Designing a minibinder against a Paenibacillus pentapeptide repeat protein

A lysine is the only positively charged residue in this site on a pentapeptide repeat-containing protein from Paenibacillus. Around it, loops near the start of the chain present leucines and isoleucines, several aspartates and exposed backbone. All structures and changes in binding described here come from a computer model's assessment of predicted interfaces, and none is measured.

Target sequence: MYFSEIDLSGIDLSNKDLTSAILPEVIFRGANLQNVSFNYSNLASCDFFMANLENAQLVKAIADYADFENARMQNSNLFRTTFIESNLTNADLTRANLEKALFSEANLENAILINVNITNASISKCRVKGINLQGALGIESIQADWIDIGKKGDPKRLVGKDVLNWLVENAYRL

Starting binder, 65 residues: MTKEELKKYVEENLDELIEKADDVDVNEINGDIYLLLFYKDGMLVIVEDKDGDLNPYVFKFAGKQ

Backbone model:
């Protein structure tokens, strides 16, 4: 037995204040969510595939199990946002504030984290192959039990000091 | 309130619901009409399907009046 989620694919909710909204399982594929406030909102299991979240505010939002594949999230404020088991594959988080964000078990493959603030964020158990951390702030404070730098189906876990070493090299690679 | 009760209430009170909204927006997506009504304590999304039926969805804002 399956429930249909509301399909808001392509909707324009740009600039709206949805602070504290309870919106689990909503489909926002390709939606225009520029400058939206989702601060303190429940976005669990939402589908943001290819959504435009540029300049969005998600402070302390719950985005666990959500799909952000190919989402545009440049300049977003994701302070203390949770992304547990979320899909951020190919998401563009350039210049986002990820301070204290929780990505436990998220897929960050090929995510673009250029010039982010990732201070005290957790990426424990994340898939990170292809992640771009160039210019990121706070890398030495990232928390992770382990990360997976391998391809799907061919995992390569890094633990201990290897995690930080890999992240630093990724952030400063030429 | 059940989905059917909400649907009937919206059909009978649509003009008042629009009048009392703090903000109203309309989107057309693939021929379906999405009426978005914003209130202090939530958002009501009404989708007019291809049969002309109004399908309402209520989203509450936690801790707001």
């Amino acid at each position: 037995m399956y429930f249909s989620e509301i399909d808001l694919s392509g909707i324009d909710l740009s600039n709206k204040d949805l602070t504290s909204a309870i919106l689990p399982e909503v489909i926002f594929r390709g939606a225009n969510l520029q400058n939206v406030s989702f601060n303190y909102s429940n976005l669990a299991s939402c589908d943001f595939f290819m959504a435009n979240l540029e300049n969005a505010q998600l402070v302390k939002a719950i985005a666990d199990y959500a799909d952000f594949e190919n989402a545009r999230m440049q300049n977003s404020n994701l302070f203390r946002t949770t992304f547990i088991e979320s899909n951020l594959t190919n998401a563009d988080l350039t210049r986002a504030n990820l301070e204290k964000a929780l990505f436990s078990e998220a897929n960050l493959e090929n995510a673009i984290l250029i010039n982010v603030n990732i201070t005290n964020a957790s990426i424990s158990k994340c898939r990170v192959k292809g992640i771009n951390l160039q210019g990121a702030l706070g890398i030495e404070s990232i928390q992770a039990d382990w990360i997976d730098i391998g391809k799907k189906g061919d995992p390569k876990r890094l633990v201990g000091k290897d995690v930080l070493n890999w992240l630093v090299e990724n952030a400063y690679r030429l | 309130m059940t989905k059917e009760e909400l649907k009937k209430y919206v059909e009978e009170n649509l003009d008042e619901l629009i009048e009392k909204a703090d903000d109203v927006d309309v989107n057309e997506i693939n021929g379906d009409i999405y009426l978005l009504l914003f209130y202090k304590d939530g958002m009501l999304v009404i989708v007019e399907d291809k049969d002309g039926d109004l399908n309402p969805y209520v989203f509450k804002f936690a801790g707001k009046q």

The starting binder meets the target with four strands and a loop. On its first strand, Asp23 and Asp25 form salt bridges with that lysine, target Lys16. Mostly hydrophobic side chains across the strands cover target Ile6, Leu8, Ile11, Leu13, Leu18, Leu23 and Val26, while binder Lys60 and Ala62 pair backbone to backbone with target Ile22 and Ser20. Each design edits the binder of the current lead, initially this starting sequence, and is compared with it.

With Leu36→Ile, predicted binding is about unchanged. Leu36, on the second strand, rests against target Ile11. Isoleucine keeps that contact and also reaches target Leu13, but exchanging these similarly sized hydrophobic residues brings no clear benefit. The lead keeps leucine.

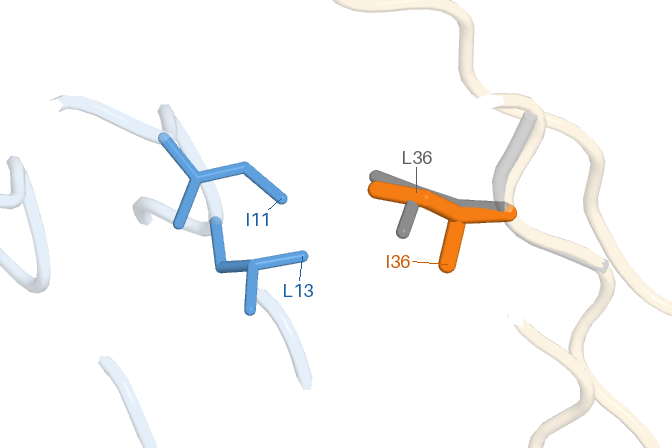
Leu36→Ile beside target Ile11 and Leu13, with the old side chain in gray, the new one in orange and target residues in blue. Only one of the repeated predictions is pictured each time, with dashes for its possible hydrogen bonds; the text follows the consensus of the predictions, so the two can differ.

The Phe59→Met design is predicted to bind more weakly. From the fourth strand, the phenylalanine ring spans target Ile6, Leu23 and Val26, whereas methionine loses Val26. A broad, rigid ring probably covers this hydrophobic patch better than a thin, flexible chain, and Phe59 stays.

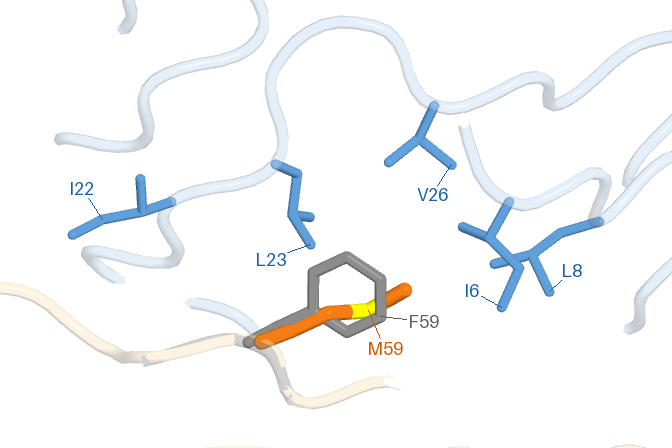
Phe59→Met with target Ile6, Leu8, Ile22, Leu23 and Val26.

Asp25→Gln/Leu36→Phe is expected to be a weaker binder. Glutamine trades the salt bridge with target Lys16 for a hydrogen bond to the backbone of target Asp12. Phenylalanine adds target Leu8 and Leu13 to the existing Ile11 contact. The lost charge or the bulkier ring could be responsible, and neither edit is kept.

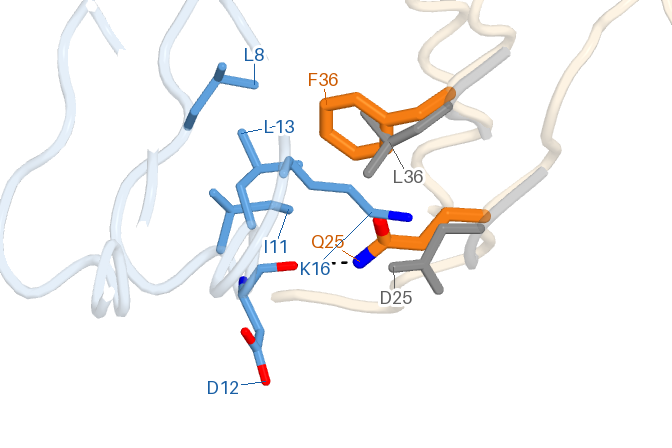
Asp25→Gln/Leu36→Phe with target Leu8, Ile11, Asp12, Leu13 and Lys16.

Combining Leu36→Phe/Tyr57→Leu gives a design predicted to bind far more weakly. The model cannot place it reliably on the target, so its contacts are unknown. In the lead, Tyr57 on the fourth strand lies against target Ile6. Shrinking that residue while enlarging position 36 may upset the fit of the sheet, though the effects cannot be separated. The pair is dropped.

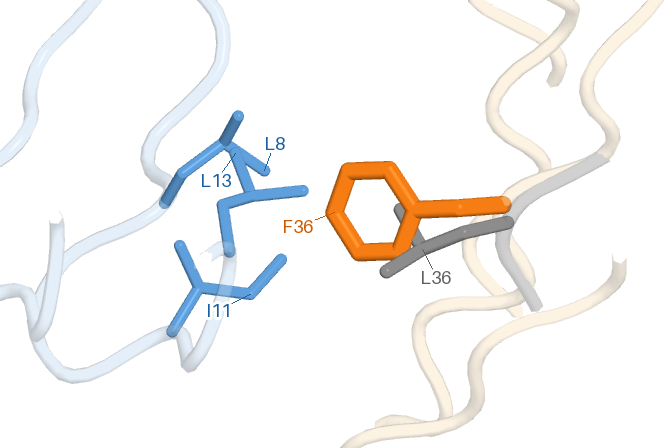
Leu36→Phe laid onto the earlier design's pose, with target Leu8, Ile11 and Leu13.

Asp23→Met/Phe61→Gln is expected to be a much weaker binder, and no dependable pose emerges. The edits remove the charge that pairs with target Lys16 and the loop ring that sits on target Leu18 and Ala21. Methionine cannot form a salt bridge, and polar glutamine is a poor match for a hydrophobic surface, so either could contribute. The lead is unchanged.

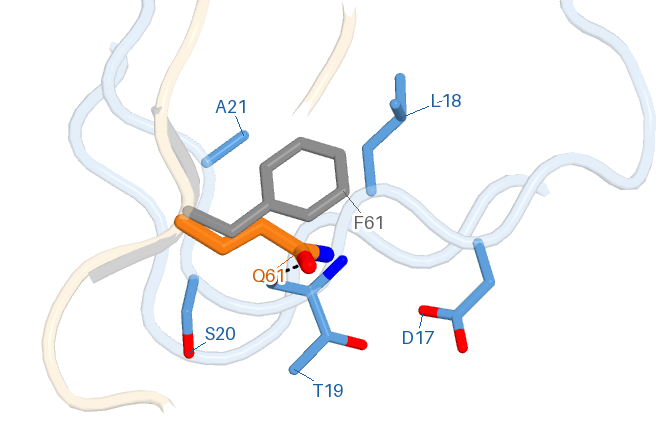
Phe61→Gln with target Asp17, Leu18, Thr19, Ser20 and Ala21.

For Lys60→Tyr/Phe61→Ser, the prediction is far weaker binding. Position 60 keeps its hydrogen bond to target Ile22, which uses only backbone atoms. The small, polar serine leaves target Leu18 and Ala21 and touches Ser20 instead. That lost hydrophobic cover is the likelier cause, although this pair alone cannot establish it. Both edits are discarded.

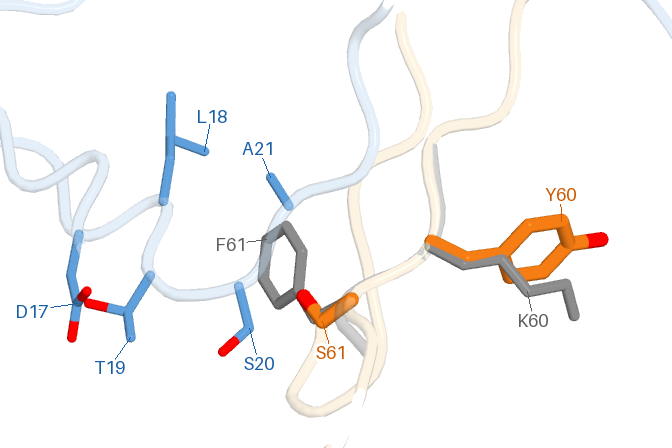
Lys60→Tyr/Phe61→Ser with target Asp17, Leu18, Thr19, Ser20 and Ala21.

Asp23→Glu is predicted to bind about as tightly as the current lead. Glutamate is a methylene longer and still forms the salt bridge with target Lys16, whose flexible side chain can presumably meet either acid. Aspartate stays.

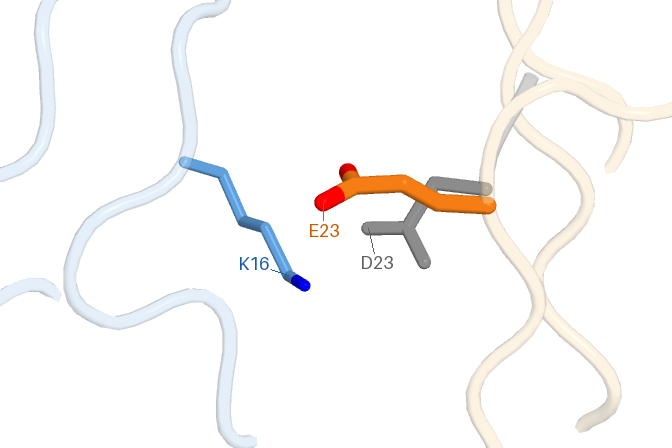
Asp23→Glu beside target Lys16.

The Lys64→Arg design is predicted to bind more tightly. Lys64, in the loop at the binder's end, only grazes target Thr19. Arginine lies against Thr19, hydrogen-bonds to the backbone of target Asp17 and Thr19, and forms a salt bridge with Asp17. Nearby, binder Ala62 gains a further hydrogen bond to target Ser20. Both residues are positive, so the advantage probably comes from arginine's flat guanidinium group, which can donate hydrogen bonds in several directions at once. This design becomes the current lead.

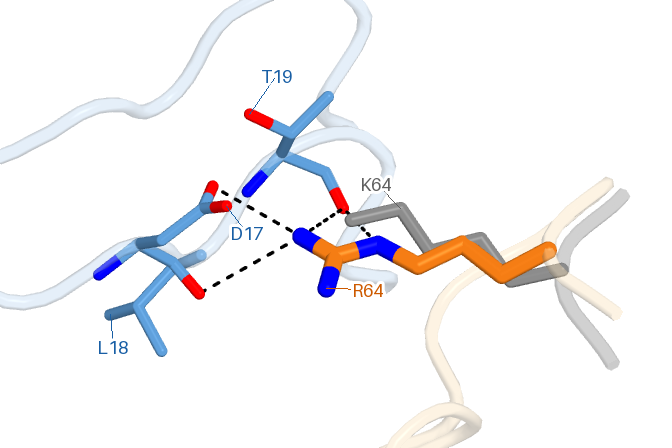
Lys64→Arg with target Asp17, Leu18 and Thr19.

Made on that lead, Asn27→Gln/Val47→Ile is expected to be a stronger binder. On the first strand, glutamine keeps the hydrogen bond to the backbone of target Asp12, and its packing shifts from target Ile11 to Asp12. On the third strand, isoleucine's extra carbon turns a marginal touch on target Ile6 into a firm contact. Binder Asp25 loses its salt bridge with target Lys16, which suggests that this bridge is dispensable. Either edit or both may supply the gain, and both join Arg64 in the current lead.

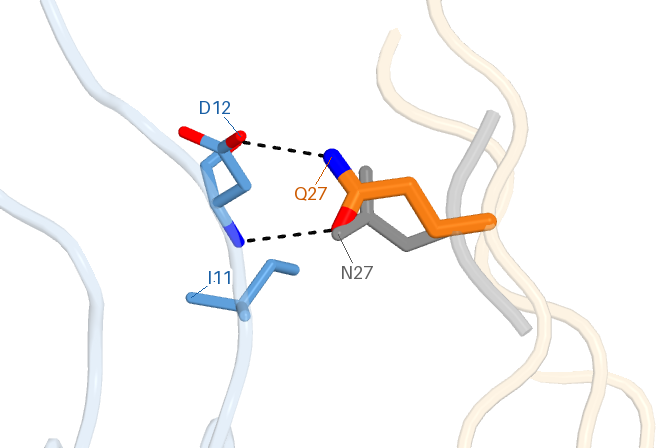
Asn27→Gln beside target Ile11 and Asp12.

In this new background, Asp23→Glu again leaves predicted binding about level. The salt bridge with target Lys16 persists, and binder Gln27 picks up a contact with target Ile11 without evident benefit. The lead retains Asp23.

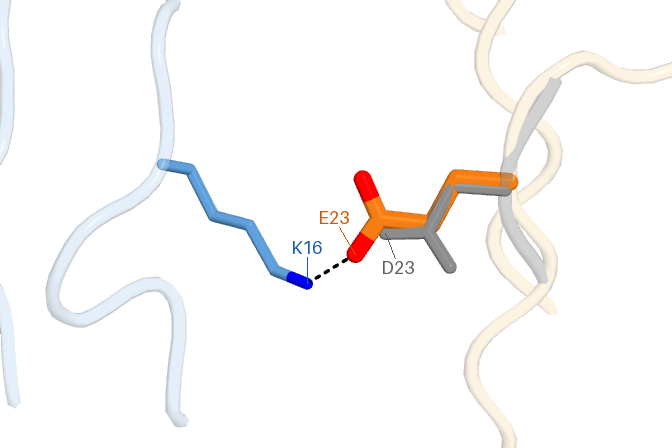
Asp23→Glu and target Lys16.

Phe61→Val is predicted to bind far more weakly. Valine still touches target Leu18 but no longer reaches Ala21. Other contacts go too: binder Phe38 leaves Leu18, Ala62 loses its added hydrogen bond to target Ser20, and Arg64 loses its salt bridge with target Asp17. This single edit shows that being hydrophobic is not enough at position 61. The large ring seems both to fill the space and to hold the neighbouring loop in place, so it stays.

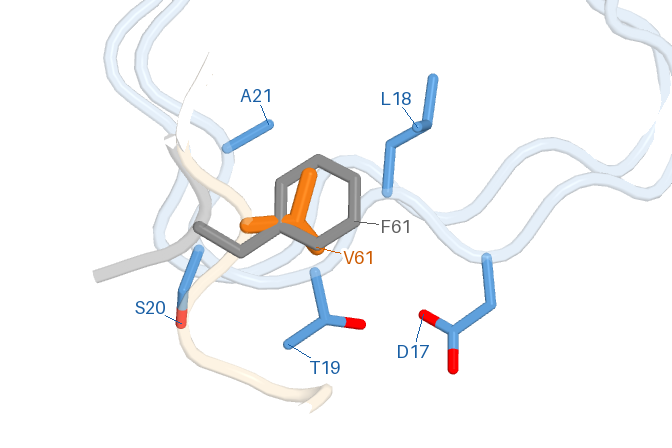
Phe61→Val with target Asp17, Leu18, Thr19, Ser20 and Ala21.

Met43→Leu is expected to be neither a stronger nor a weaker binder. In the current lead, this third-strand methionine only brushes target Leu18 and Leu23, and leucine only brushes Leu18. Binder Arg64 loses its hydrogen bond to the backbone of target Asp17 at no apparent cost. Position 43 looks peripheral, and methionine remains.

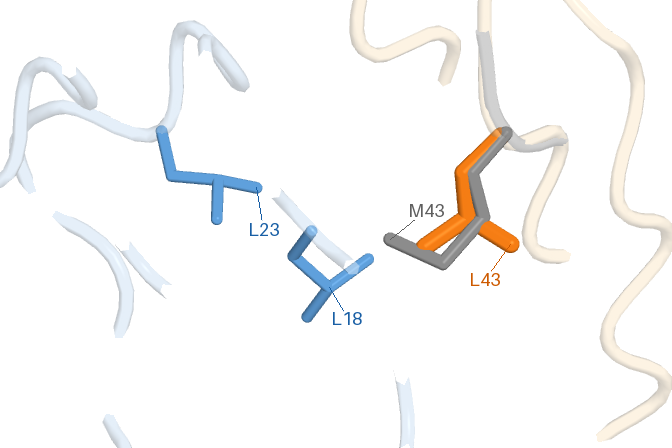
Met43→Leu near target Leu18 and Leu23.

With Lys20→Gln/Asp23→Glu, the model predicts much the same binding. Binder position 20 sits in the first helix and has no lasting contact with the target as either residue. Glu23 again pairs with target Lys16, while binder Phe38 slips off target Leu18 without a clear penalty. Neither edit is carried forward.

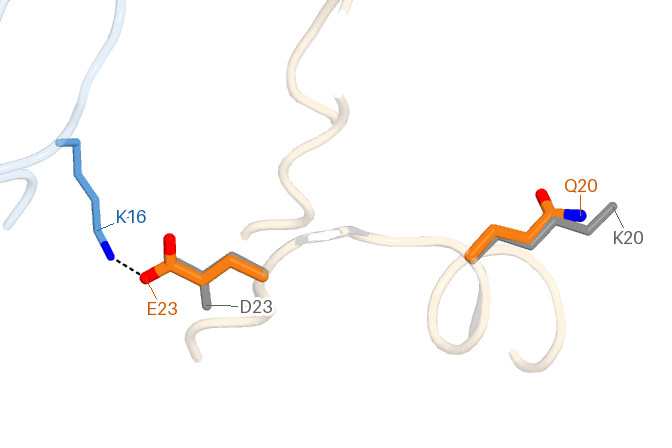
Lys20→Gln/Asp23→Glu, with target Lys16.

The Leu36→His/Phe61→Asn design is expected to be a far weaker binder, and its position on the target is uncertain. Both edits put polar groups where the lead has hydrophobic contacts, with target Ile11 at position 36 and target Leu18 and Ala21 at position 61. The result fits the other replacements of Phe61, but histidine may share the blame. The lead stands.

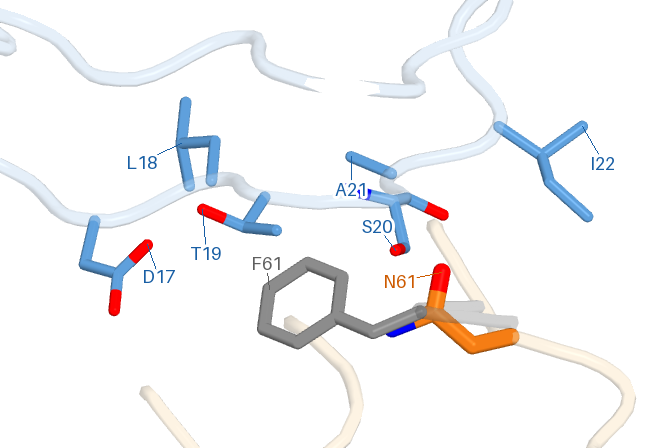
Phe61→Asn laid onto the earlier design's pose, with target Asp17, Leu18, Thr19, Ser20, Ala21 and Ile22.

Gln27→Asn/Arg64→Lys, which restores two starting residues, is predicted to bind much more weakly. Asparagine keeps the backbone hydrogen bond to target Asp12 and returns to target Ile11, and binder Asp25 regains target Lys16. Lysine, however, makes no stable contact in place of arginine's network at target Asp17 and Thr19. Binder Tyr34 also loses its hydrogen bond to the backbone of target Asp7, and Ala62 its added bond to target Ser20. The loss agrees with the earlier gain from arginine, and shows that Ile47 alone does not sustain the lead's advantage. Gln27 and Arg64 stay.

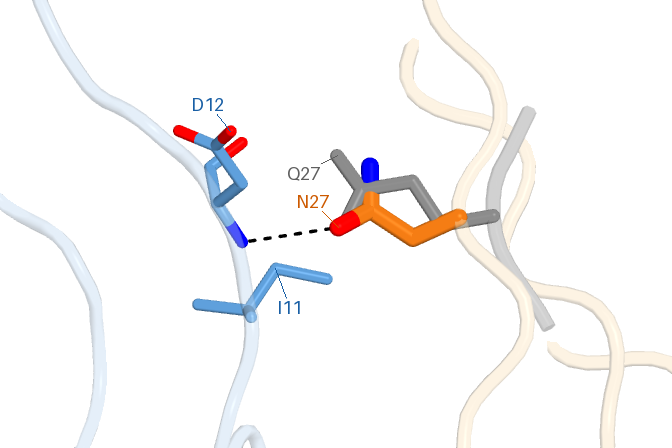
Gln27→Asn beside target Ile11 and Asp12.

For Gln27→Trp/Arg64→Trp, far weaker binding is predicted, with no trustworthy pose. In the lead, both positions use flexible polar side chains to reach target backbone, at Asp12 and at Asp17 and Thr19. Tryptophan is bulky, uncharged and limited as a hydrogen-bond donor, so it plausibly suits these spots poorly, though either edit could dominate. Neither is kept.

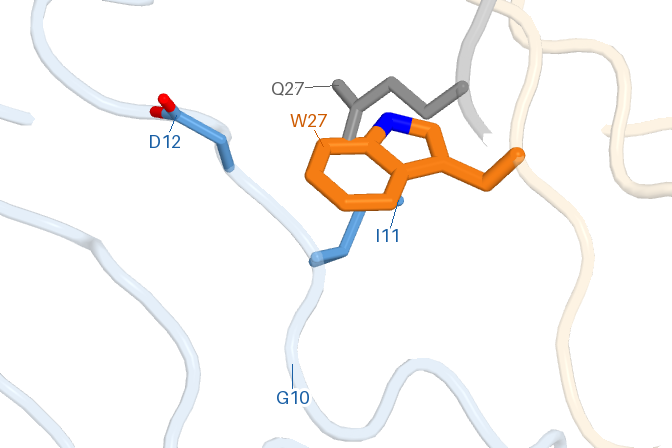
Gln27→Trp with target Gly10, Ile11 and Asp12.

Ile46→Val/Lys60→Tyr is predicted to bind about as well as the current lead. Position 46, on the third strand, makes no regular contact with the target before or after, and Tyr60 preserves the backbone pairing with target Ile22. This tolerance points to serine as the main problem in the earlier Lys60→Tyr/Phe61→Ser design. The lead does not change.

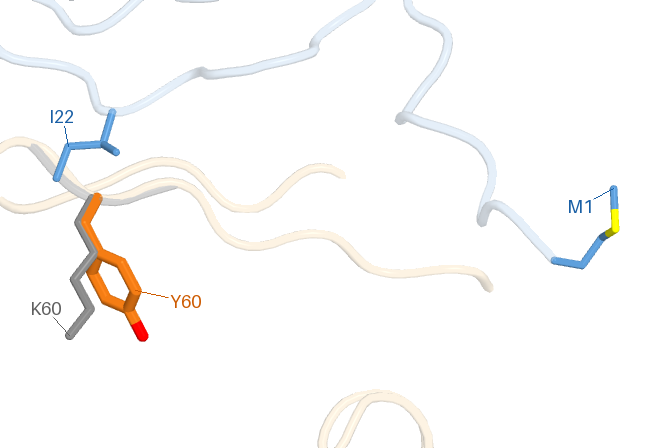
Lys60→Tyr near target Met1 and Ile22.

The best design overall carries Asn27→Gln/Val47→Ile/Lys64→Arg. It is predicted to bind far more tightly than the starting binder, and the model is confident in its interface.

Final binder: MTKEELKKYVEENLDELIEKADDVDVQEINGDIYLLLFYKDGMLVIIEDKDGDLNPYVFKFAGRQ

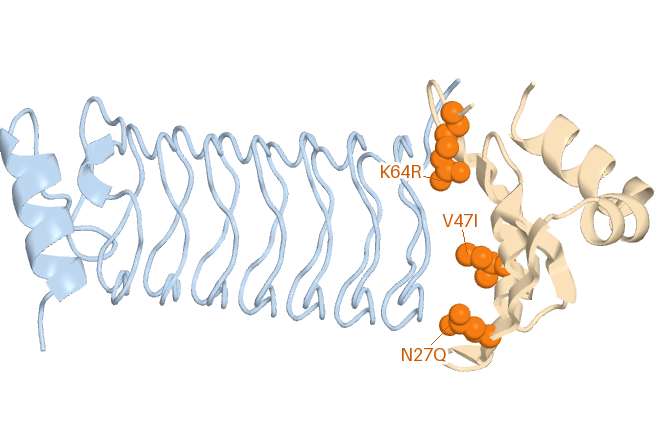
The whole final complex, with the target in pale blue, the binder in pale orange and the side chains that differ from the start as orange spheres.

For this target, the predictions favor a hydrophobic binder face bordered by polar side chains that reach the target's backbone. Binder Phe61 over target Leu18 and Ala21, and Phe59 over target Ile6, Leu23 and Val26, are best kept as large aromatic rings. Position 36 takes leucine or isoleucine against target Ile11. Binder Ile29, Tyr34, Phe38, Val45, Ile47 and Tyr57 complete the face, though none is tested alone.

At the edges, the predictions favor arginine at binder position 64 for target Asp17 and Thr19, and accept either acid at 23 for target Lys16. Glutamine at 27, facing target Asp12, is favored together with Ile47. Positions 60 and 62 supply backbone pairing with target Ile22 and Ser20, and positions 20, 43, 46 and 60 tolerate the changes tried. The things to avoid are smaller or polar residues at 61, methionine at 59 and lysine in place of Arg64, and, less certainly because they appear only in pairs, rings at 36 and tryptophan at 27 or 64.